Biochemist: The target is a phage baseplate plug family protein from Parasutterella, possibly just one domain of it. A nanobody is modelled against a site made of strands and nearby loops.

Target sequence: MKTYEIPLNSFAEEFNVEIQGVNYLLRTKWNEPLQEWTLDIGRSENDWLIRNLALVAGENLLQQYEHLKLGFGLIVVTDGDEKADPTETNLGTDSHLIVVTND

Starting nanobody: EVQLVESGGGLVQAGGSLRLSCAASGSIFGFNSMGWYRQAPGKQRVVVASIIGENILMYSNSVKGRFTISRDNAKNTVYLQMNSLKPEDTAVYYCWLKKMLGGAYWGQGTQVTVSS

Predicted complex (target, then binder):
């Protein structure tokens, strides 16, 4: 098992990441009504697999999506308090998105 | 403890190419993440491309297909091949390194200017 941080910013952004040879398009957005960061995961702008995944600290965010057979997990960890969710301003600095892979 | 030295920036016409290099030295262990951020005037610094850990590649959507990141582990050097450059790619490009279970380090930046 290996873990890696995906660098994020405290603003909405869209980026490609290749995990285990497969390209994914990731999009982050601050949800003002719910006061949370969300993540969309797709293969392209026309093929979104997961939308509005809440970036919250704790267990594997992809636990309920095993049917998609993505082959990796996602965990949010916050410096100083691993149970704290990201704030509007600390995503990518104090709160980290971690990819978990089975190698 | 970690120093990053960037090179390869400059002035180029739209459609042209540049290759950036960033050599890391100091207390470097394991497969650290390395990559490039850029900051255009009046804008926030944003990620351009990264090699995360051993083999996870990350590209912003605006550069995917035009830019290629690579690494020479023997030299602790990361490269950014920038093709099909556009005026909107004009920025200061910063090398970045994140130690596993540790802090992040930034280079001094190298100016890339793409004229129309």
């Amino acid at each position: 098992m290996k873990t890696y941080e995906i660098p994020l910013n405290s603003f909405a952004e869209e980026f490609n990441v290749e995990i285990q040879g497969v390209n994914y398009l990731l999009r982050t957005k601050w949800n003002e009504p719910l006061q949370e960061w969300t993540l969309d995961i797709g293969r392209s702008e026309n093929d979104w697999l997961i939308r509005n995944l809440a970036l919250v600290a704790g267990e594997n965010l992809l636990q309920q999506y095993e049917h998609l057979k993505l082959g990796f997990g996602l965990i949010v960890v916050t410096d100083g308090d691993e149970k704290a969710d990201p704030t509007e301003t600390n995503l990518g600095t104090d709160s980290h998105l971690i990819v978990v892979t089975n190698d | 403890e970690v120093q990053l030295v960037e090179s390869g920036g400059g002035l180029v016409q739209a459609g042209g190419s540049l290759r950036l290099s960033c050599a890391a030295s100091g207390s470097i262990f394991g497969f650290n993440s390395m990559g490039w951020y850029r900051q255009a005037p009046g804008k926030q610094r944003v990620v351009v491309a990264s090699i995360i850990g051993e083999n996870i590649l990350m590209y912003s959507n605006s550069v995917k297909g035009r830019f290629t990141i690579s690494r020479d582990n023997a030299k602790n050097t990361v490269y950014l091949q920038m093709n099909s450059l556009k005026p909107e790619d004009t920025a200061v490009y910063y090398c970045w390194l994140k130690k596993m279970l540790g802090g992040a380090y930034w280079g001094q930046g190298t100016q890339v200017t793409v004229s129309s």

Structural biologist: All structures and binding outcomes here are predictions, with no measured affinities behind them. Numbering runs sequentially along each chain, without an antibody scheme. Each candidate is compared with the baseline, the best design so far.

Biochemist: Take Y to W at position 59, in CDR2. The tyrosine makes a backbone-to-backbone hydrogen bond with target N16.

Structural biologist: Predicted binding is stronger, and W59 enters the baseline. It keeps that bond, adds another to N16, and rests against target N16 and N23. The broader ring probably covers this strand surface better.

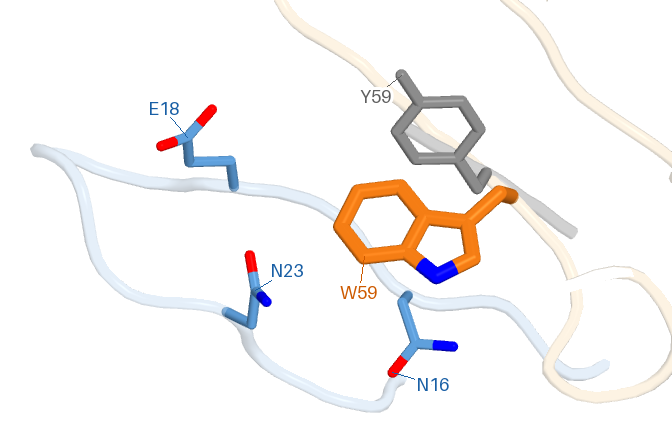
Y to W at position 59 near target N16, E18 and N23, with the old side chain gray, the new one orange and target residues blue. Each close-up shows one of several predicted models, with close polar atoms joined by dashes; some don't hold up in repeat predictions, and the text doesn't count them.

Biochemist: What about W to H at position 59, replacing the ring that lies on target N16 and N23?

Structural biologist: Predicted affinity is lower. Histidine retains the backbone pairing and packing with N16 but loses N23, perhaps because its ring is too small.

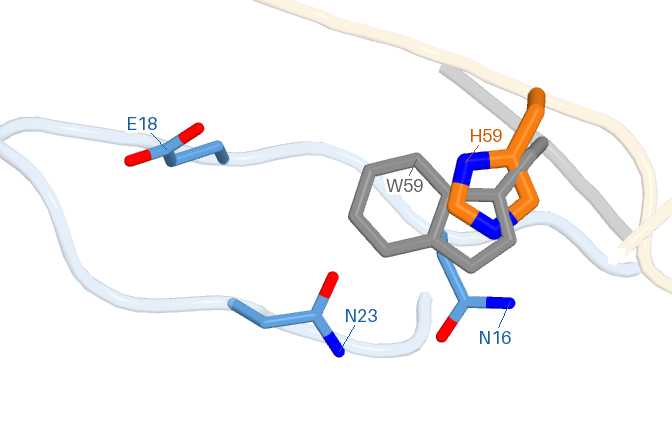
W to H at position 59, beside target N16, E18 and N23.

Biochemist: In CDR3, consider G to Q at position 102. The glycine only grazes target G92, T93 and H96.

Structural biologist: Predicted binding is essentially unchanged, so glycine stays. Glutamine brushes the same residues, apparently without finding a firm partner.

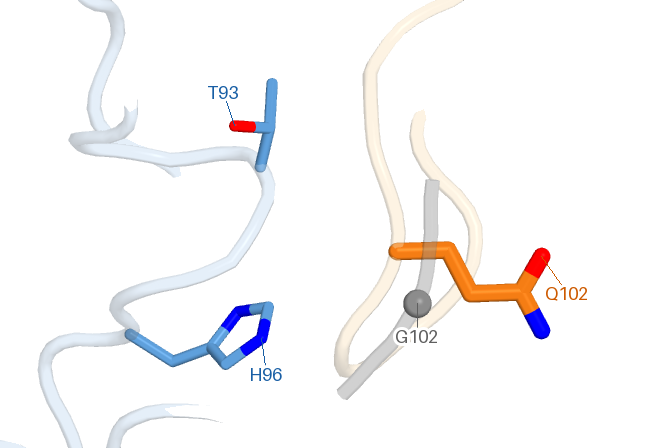
G to Q at position 102, with target T93 and H96.

Biochemist: And G to S at position 102, from the same glancing contacts?

Structural biologist: The substitution is computed to be neutral and is not kept. Serine also skims target E5, but its contacts all remain faint.

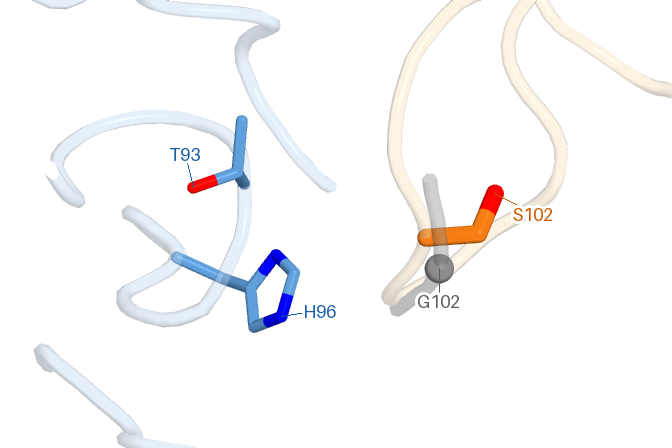
G to S at position 102, with target T93 and H96.

Biochemist: How does I to M at position 56 fare? This CDR2 isoleucine leans on target Y4.

Structural biologist: Predicted affinity increases, and M56 joins W59 in the baseline. Methionine touches target Y4, I6, I19 and V99. Its longer, flexible chain plausibly reaches further into this hydrophobic patch.

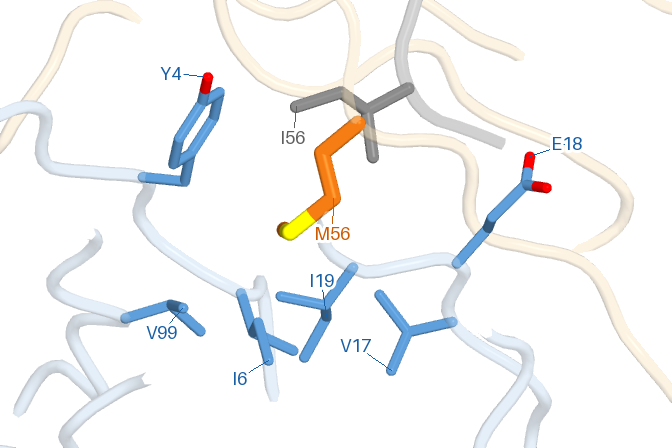
I to M at position 56, among target Y4, I6, I19 and V99.

Biochemist: Consider K to Y at position 98, in CDR3, where lysine forms a salt bridge with target E5.

Structural biologist: That is expected to hurt. Tyrosine hydrogen-bonds to target E5, H96 and the G92 backbone, and packs against E5 and P7. These contacts seem not to repay the lost charge pair, and binder M56 also loses target I6 and V99.

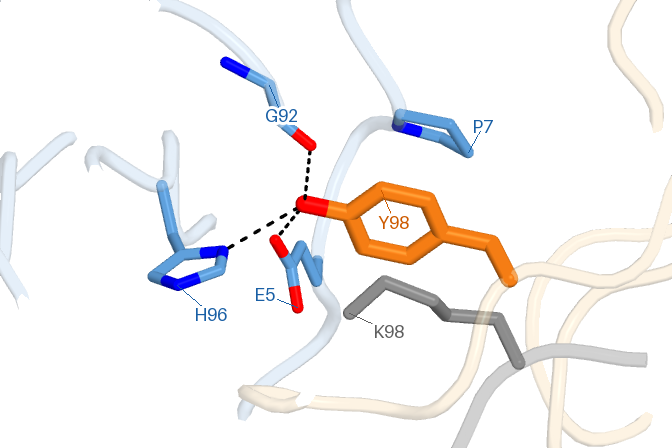
K to Y at position 98, with target E5, P7, G92 and H96.

Biochemist: What of M to V at position 56? Methionine sits against target Y4, I6, I19 and V99.

Structural biologist: Predicted binding is much weaker. Valine makes no lasting contact with the target, and binder I52 loses target Y4. Valine is hydrophobic but probably too short for this patch.

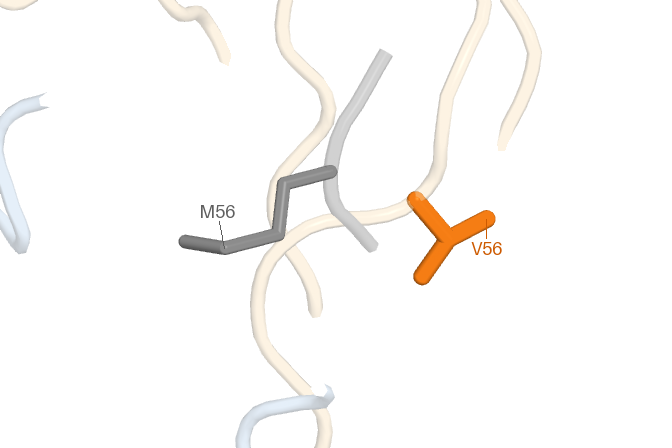
M to V at position 56, with the old binder superposed on the new pose.

Biochemist: Take G to E at position 102. In this baseline the glycine has no consistent target contact.

Structural biologist: This is computed to be favorable, so E102 is carried forward with M56 and W59. Glutamate merely brushes target H96. Charge could matter, since glutamine made no difference on an earlier baseline, but the contacts do not explain the gain.

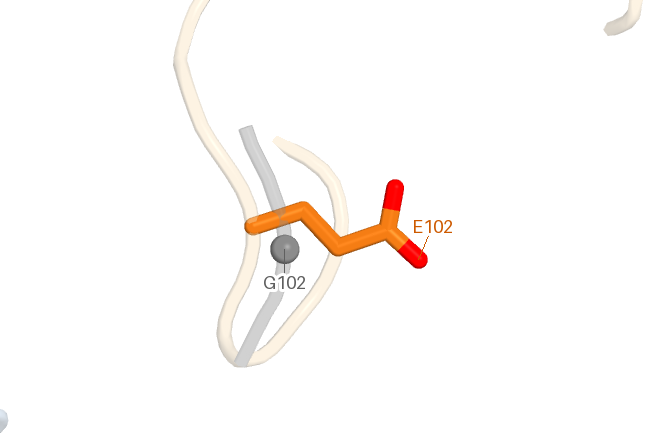
G to E at position 102, with no target residue near enough to show.

Biochemist: And K to H at position 98, replacing the salt bridge partner of target E5?

Structural biologist: Predicted affinity decreases sharply. Histidine lies against target E5 and P7 with no salt bridge. It is shorter and mostly uncharged, so, as with tyrosine, the missing charge pair is the likely cost.

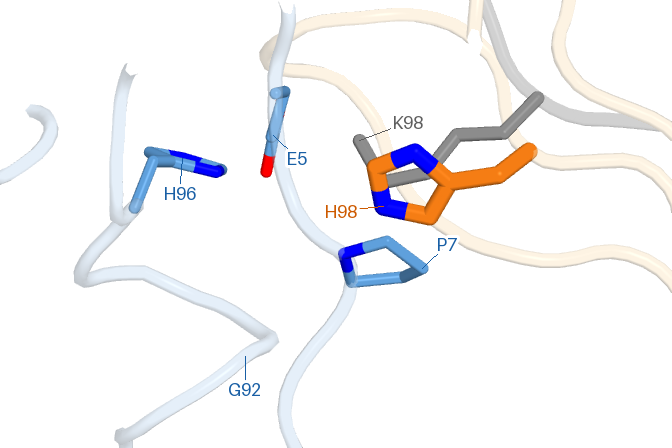
K to H at position 98, with target E5, P7, G92 and H96.

Biochemist: What about L to V at position 101? This CDR3 leucine has a backbone hydrogen bond to target E5 and packs against target H96.

Structural biologist: It is computed to be strongly unfavorable. Valine holds neither contact, and neighboring binder M100 loses E5. A shorter chain that branches beside the backbone may seat the loop poorly.

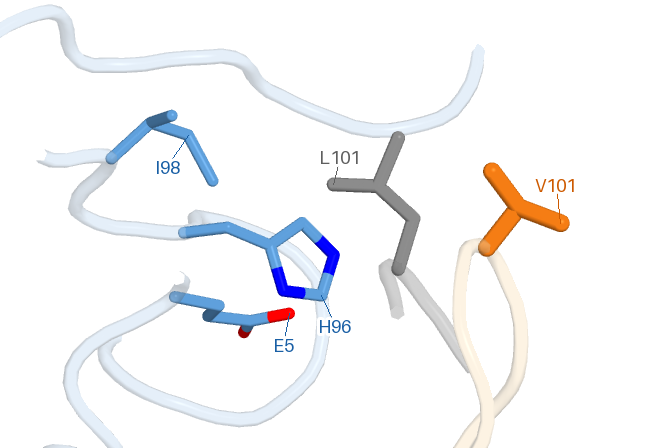
L to V at position 101, with target E5, H96 and I98.

Biochemist: Then L to T at position 101, from the same contacts with target E5 and H96?

Structural biologist: Predicted affinity is far lower. Threonine has no stable contact, and binder M100 comes off target Y4 and E5. It resembles valine in shape, and its hydroxyl apparently offers no compensation.

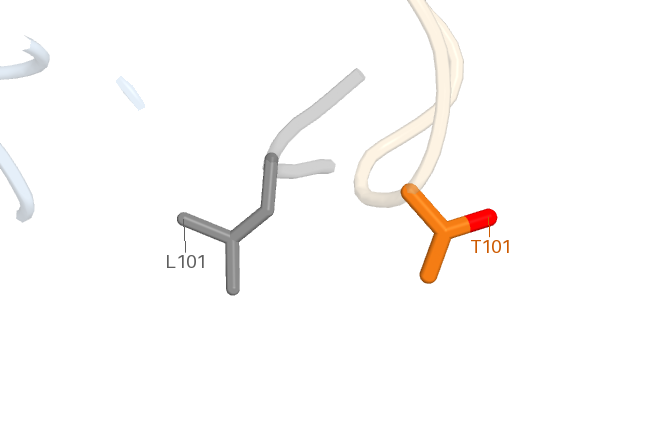
L to T at position 101, with the old binder overlaid on the new pose.

Biochemist: Consider W to N at position 59. Tryptophan now covers target N16, E18 and N23, alongside its backbone pairing with N16.

Structural biologist: The substitution is expected to hurt considerably. Asparagine keeps the pairing and adds a hydrogen bond to N16, but the packing disappears. That suggests surface coverage matters more here than an extra polar bond.

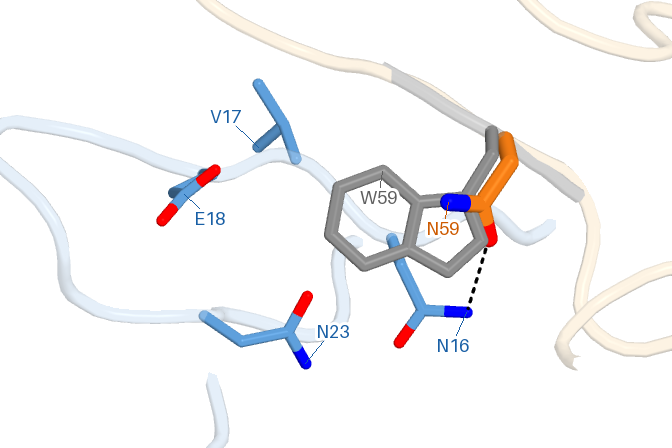
W to N at position 59, beside target N16, E18 and N23.

Biochemist: How about I to H at position 52, in CDR2? Isoleucine nestles against target Y4 and P7.

Structural biologist: Predicted binding is far weaker. Histidine touches only P7. Binder E54 also loses its salt bridge to target K2, and binder N55 its hydrogen bond to Y4. A polar ring may unsettle this part of the loop.

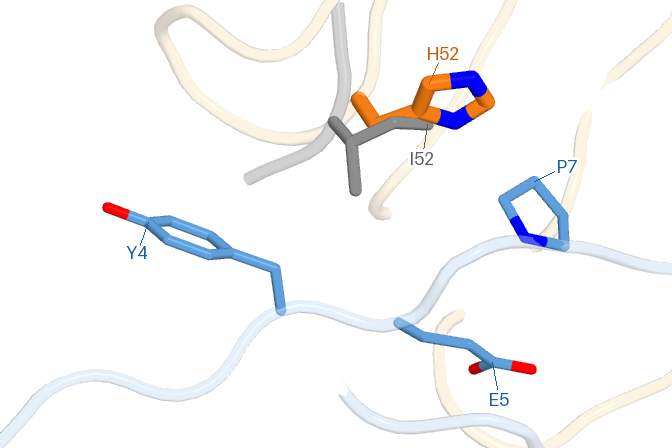
I to H at position 52, with target Y4, E5 and P7.

Biochemist: What happens with L to K at position 101, where leucine engages target E5 and H96?

Structural biologist: Predicted affinity decreases steeply. Lysine finds no steady partner, even with acidic E5 nearby, and binder M100 loses E5. Length evidently cannot stand in for leucine's nonpolar shape.

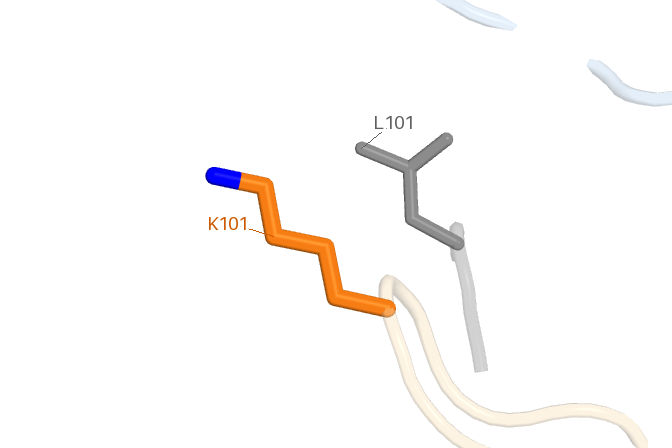
L to K at position 101, with the old binder superposed on the new pose.

Biochemist: And W to Y at position 59, putting the starting residue where tryptophan spans target N16, E18 and N23?

Structural biologist: That is computed to be highly unfavorable. Tyrosine keeps only the backbone pairing with N16, and binder M100 loses target Y4 and E5. An aromatic ring alone appears insufficient.

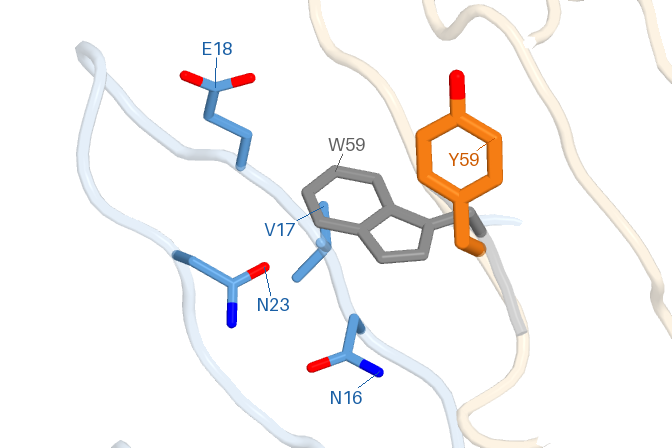
W to Y at position 59, beside target N16, E18 and N23.

Biochemist: Take L to I at position 101, exchanging the leucine at target E5 and H96 for its isomer.

Structural biologist: Predicted affinity is much lower. Yet isoleucine preserves both contacts and adds target I98, so the contacts do not account for the drop. Branching beside the backbone, shared with valine and threonine, may contribute.

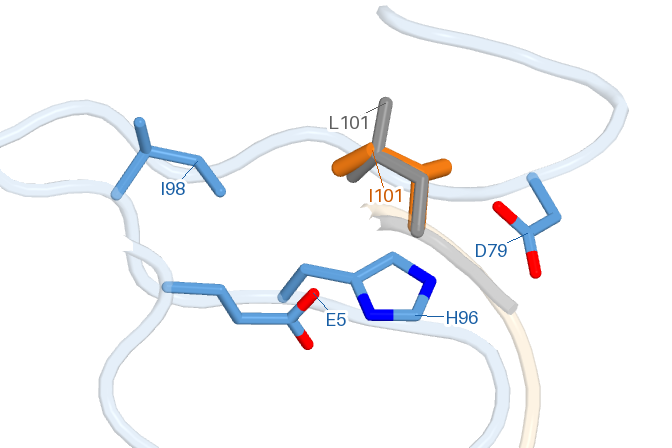
L to I at position 101, with target E5, D79, H96 and I98.

Biochemist: What about M to H at position 100? This CDR3 methionine lies along target T3, Y4 and E5.

Structural biologist: It is expected to hurt badly. Histidine packs against and hydrogen-bonds to E5 but gives up T3 and Y4. A flexible chain probably follows the strand better than a rigid ring.

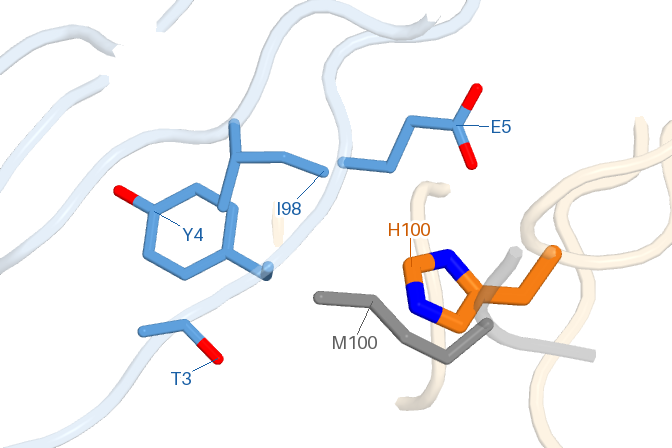
M to H at position 100, with target T3, Y4, E5 and I98.

Biochemist: How does W to H at position 59 fare on the present baseline, with tryptophan against target N16, E18 and N23?

Structural biologist: Predicted binding is again weaker. Histidine holds N16 but loses E18 and N23. The penalty is milder than for tyrosine, so ring size cannot be the whole explanation.

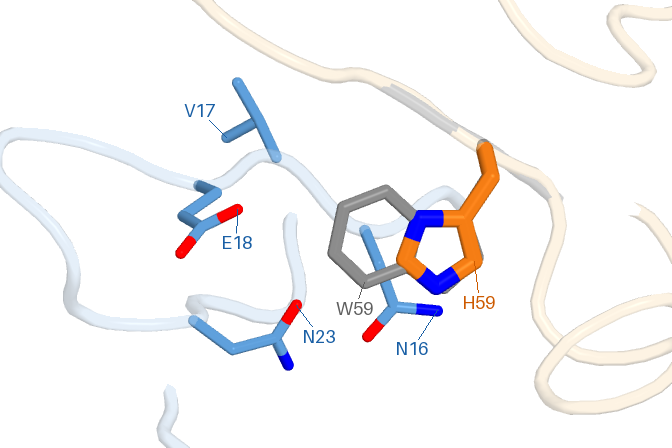
W to H at position 59, beside target N16, V17, E18 and N23.

Biochemist: And M to N at position 56, where methionine contacts target Y4, I6 and V99?

Structural biologist: Predicted affinity decreases greatly. Asparagine packs against Y4 and hydrogen-bonds to it and to the target E18 backbone, but loses I6 and V99. Polar bonds seem a poor trade for that hydrophobic packing.

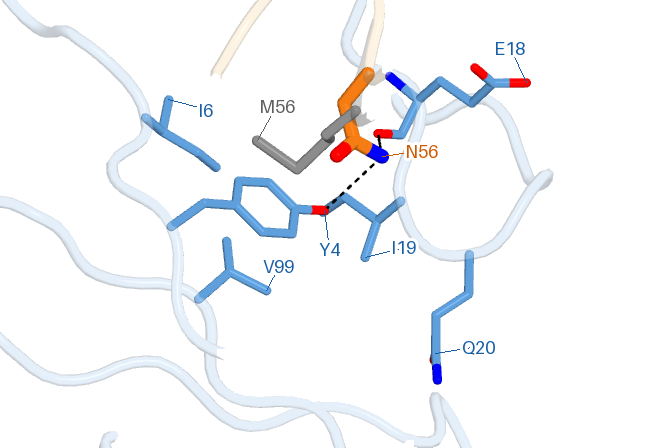
M to N at position 56, with target Y4, I6, E18 and V99.

Biochemist: Which design comes out best overall?

Structural biologist: The one carrying M56, W59 and E102. Its predicted binding is far stronger than the starting nanobody's, and its interface is modelled with confidence.

Final nanobody: EVQLVESGGGLVQAGGSLRLSCAASGSIFGFNSMGWYRQAPGKQRVVVASIIGENMLMWSNSVKGRFTISRDNAKNTVYLQMNSLKPEDTAVYYCWLKKMLEGAYWGQGTQVTVSS

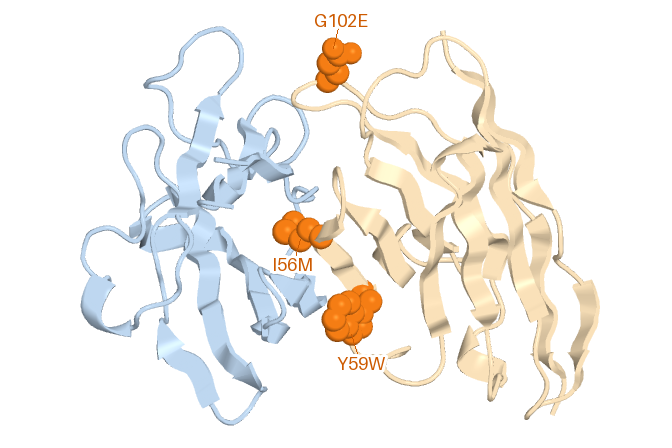
The final complex, with the target pale blue, the binder pale orange and the substituted side chains as orange spheres.

Biochemist: So what does this target want from a binder?

Structural biologist: In CDR2, the predictions favor backbone pairing of binder L57 and W59 with target E18 and N16, with tryptophan covering the strand surface. They favor a long hydrophobic methionine at position 56 for target Y4, I6 and V99, and nonpolar isoleucine at 52 for Y4 and P7.

In CDR3, they favor positively charged lysine at 98 for target E5, flexible methionine at 100 along T3 to E5, and specifically leucine at 101 against H96. Glutamate at 102 is expected to help, for unclear reasons.

The substitutions to avoid, on these predictions, are shorter or polar residues at 56, smaller ones at 59, histidine at 52 or 100, rings replacing the charge at 98, and even close relatives of leucine at 101. Extra hydrogen bonds do not appear to repay lost packing or a lost salt bridge.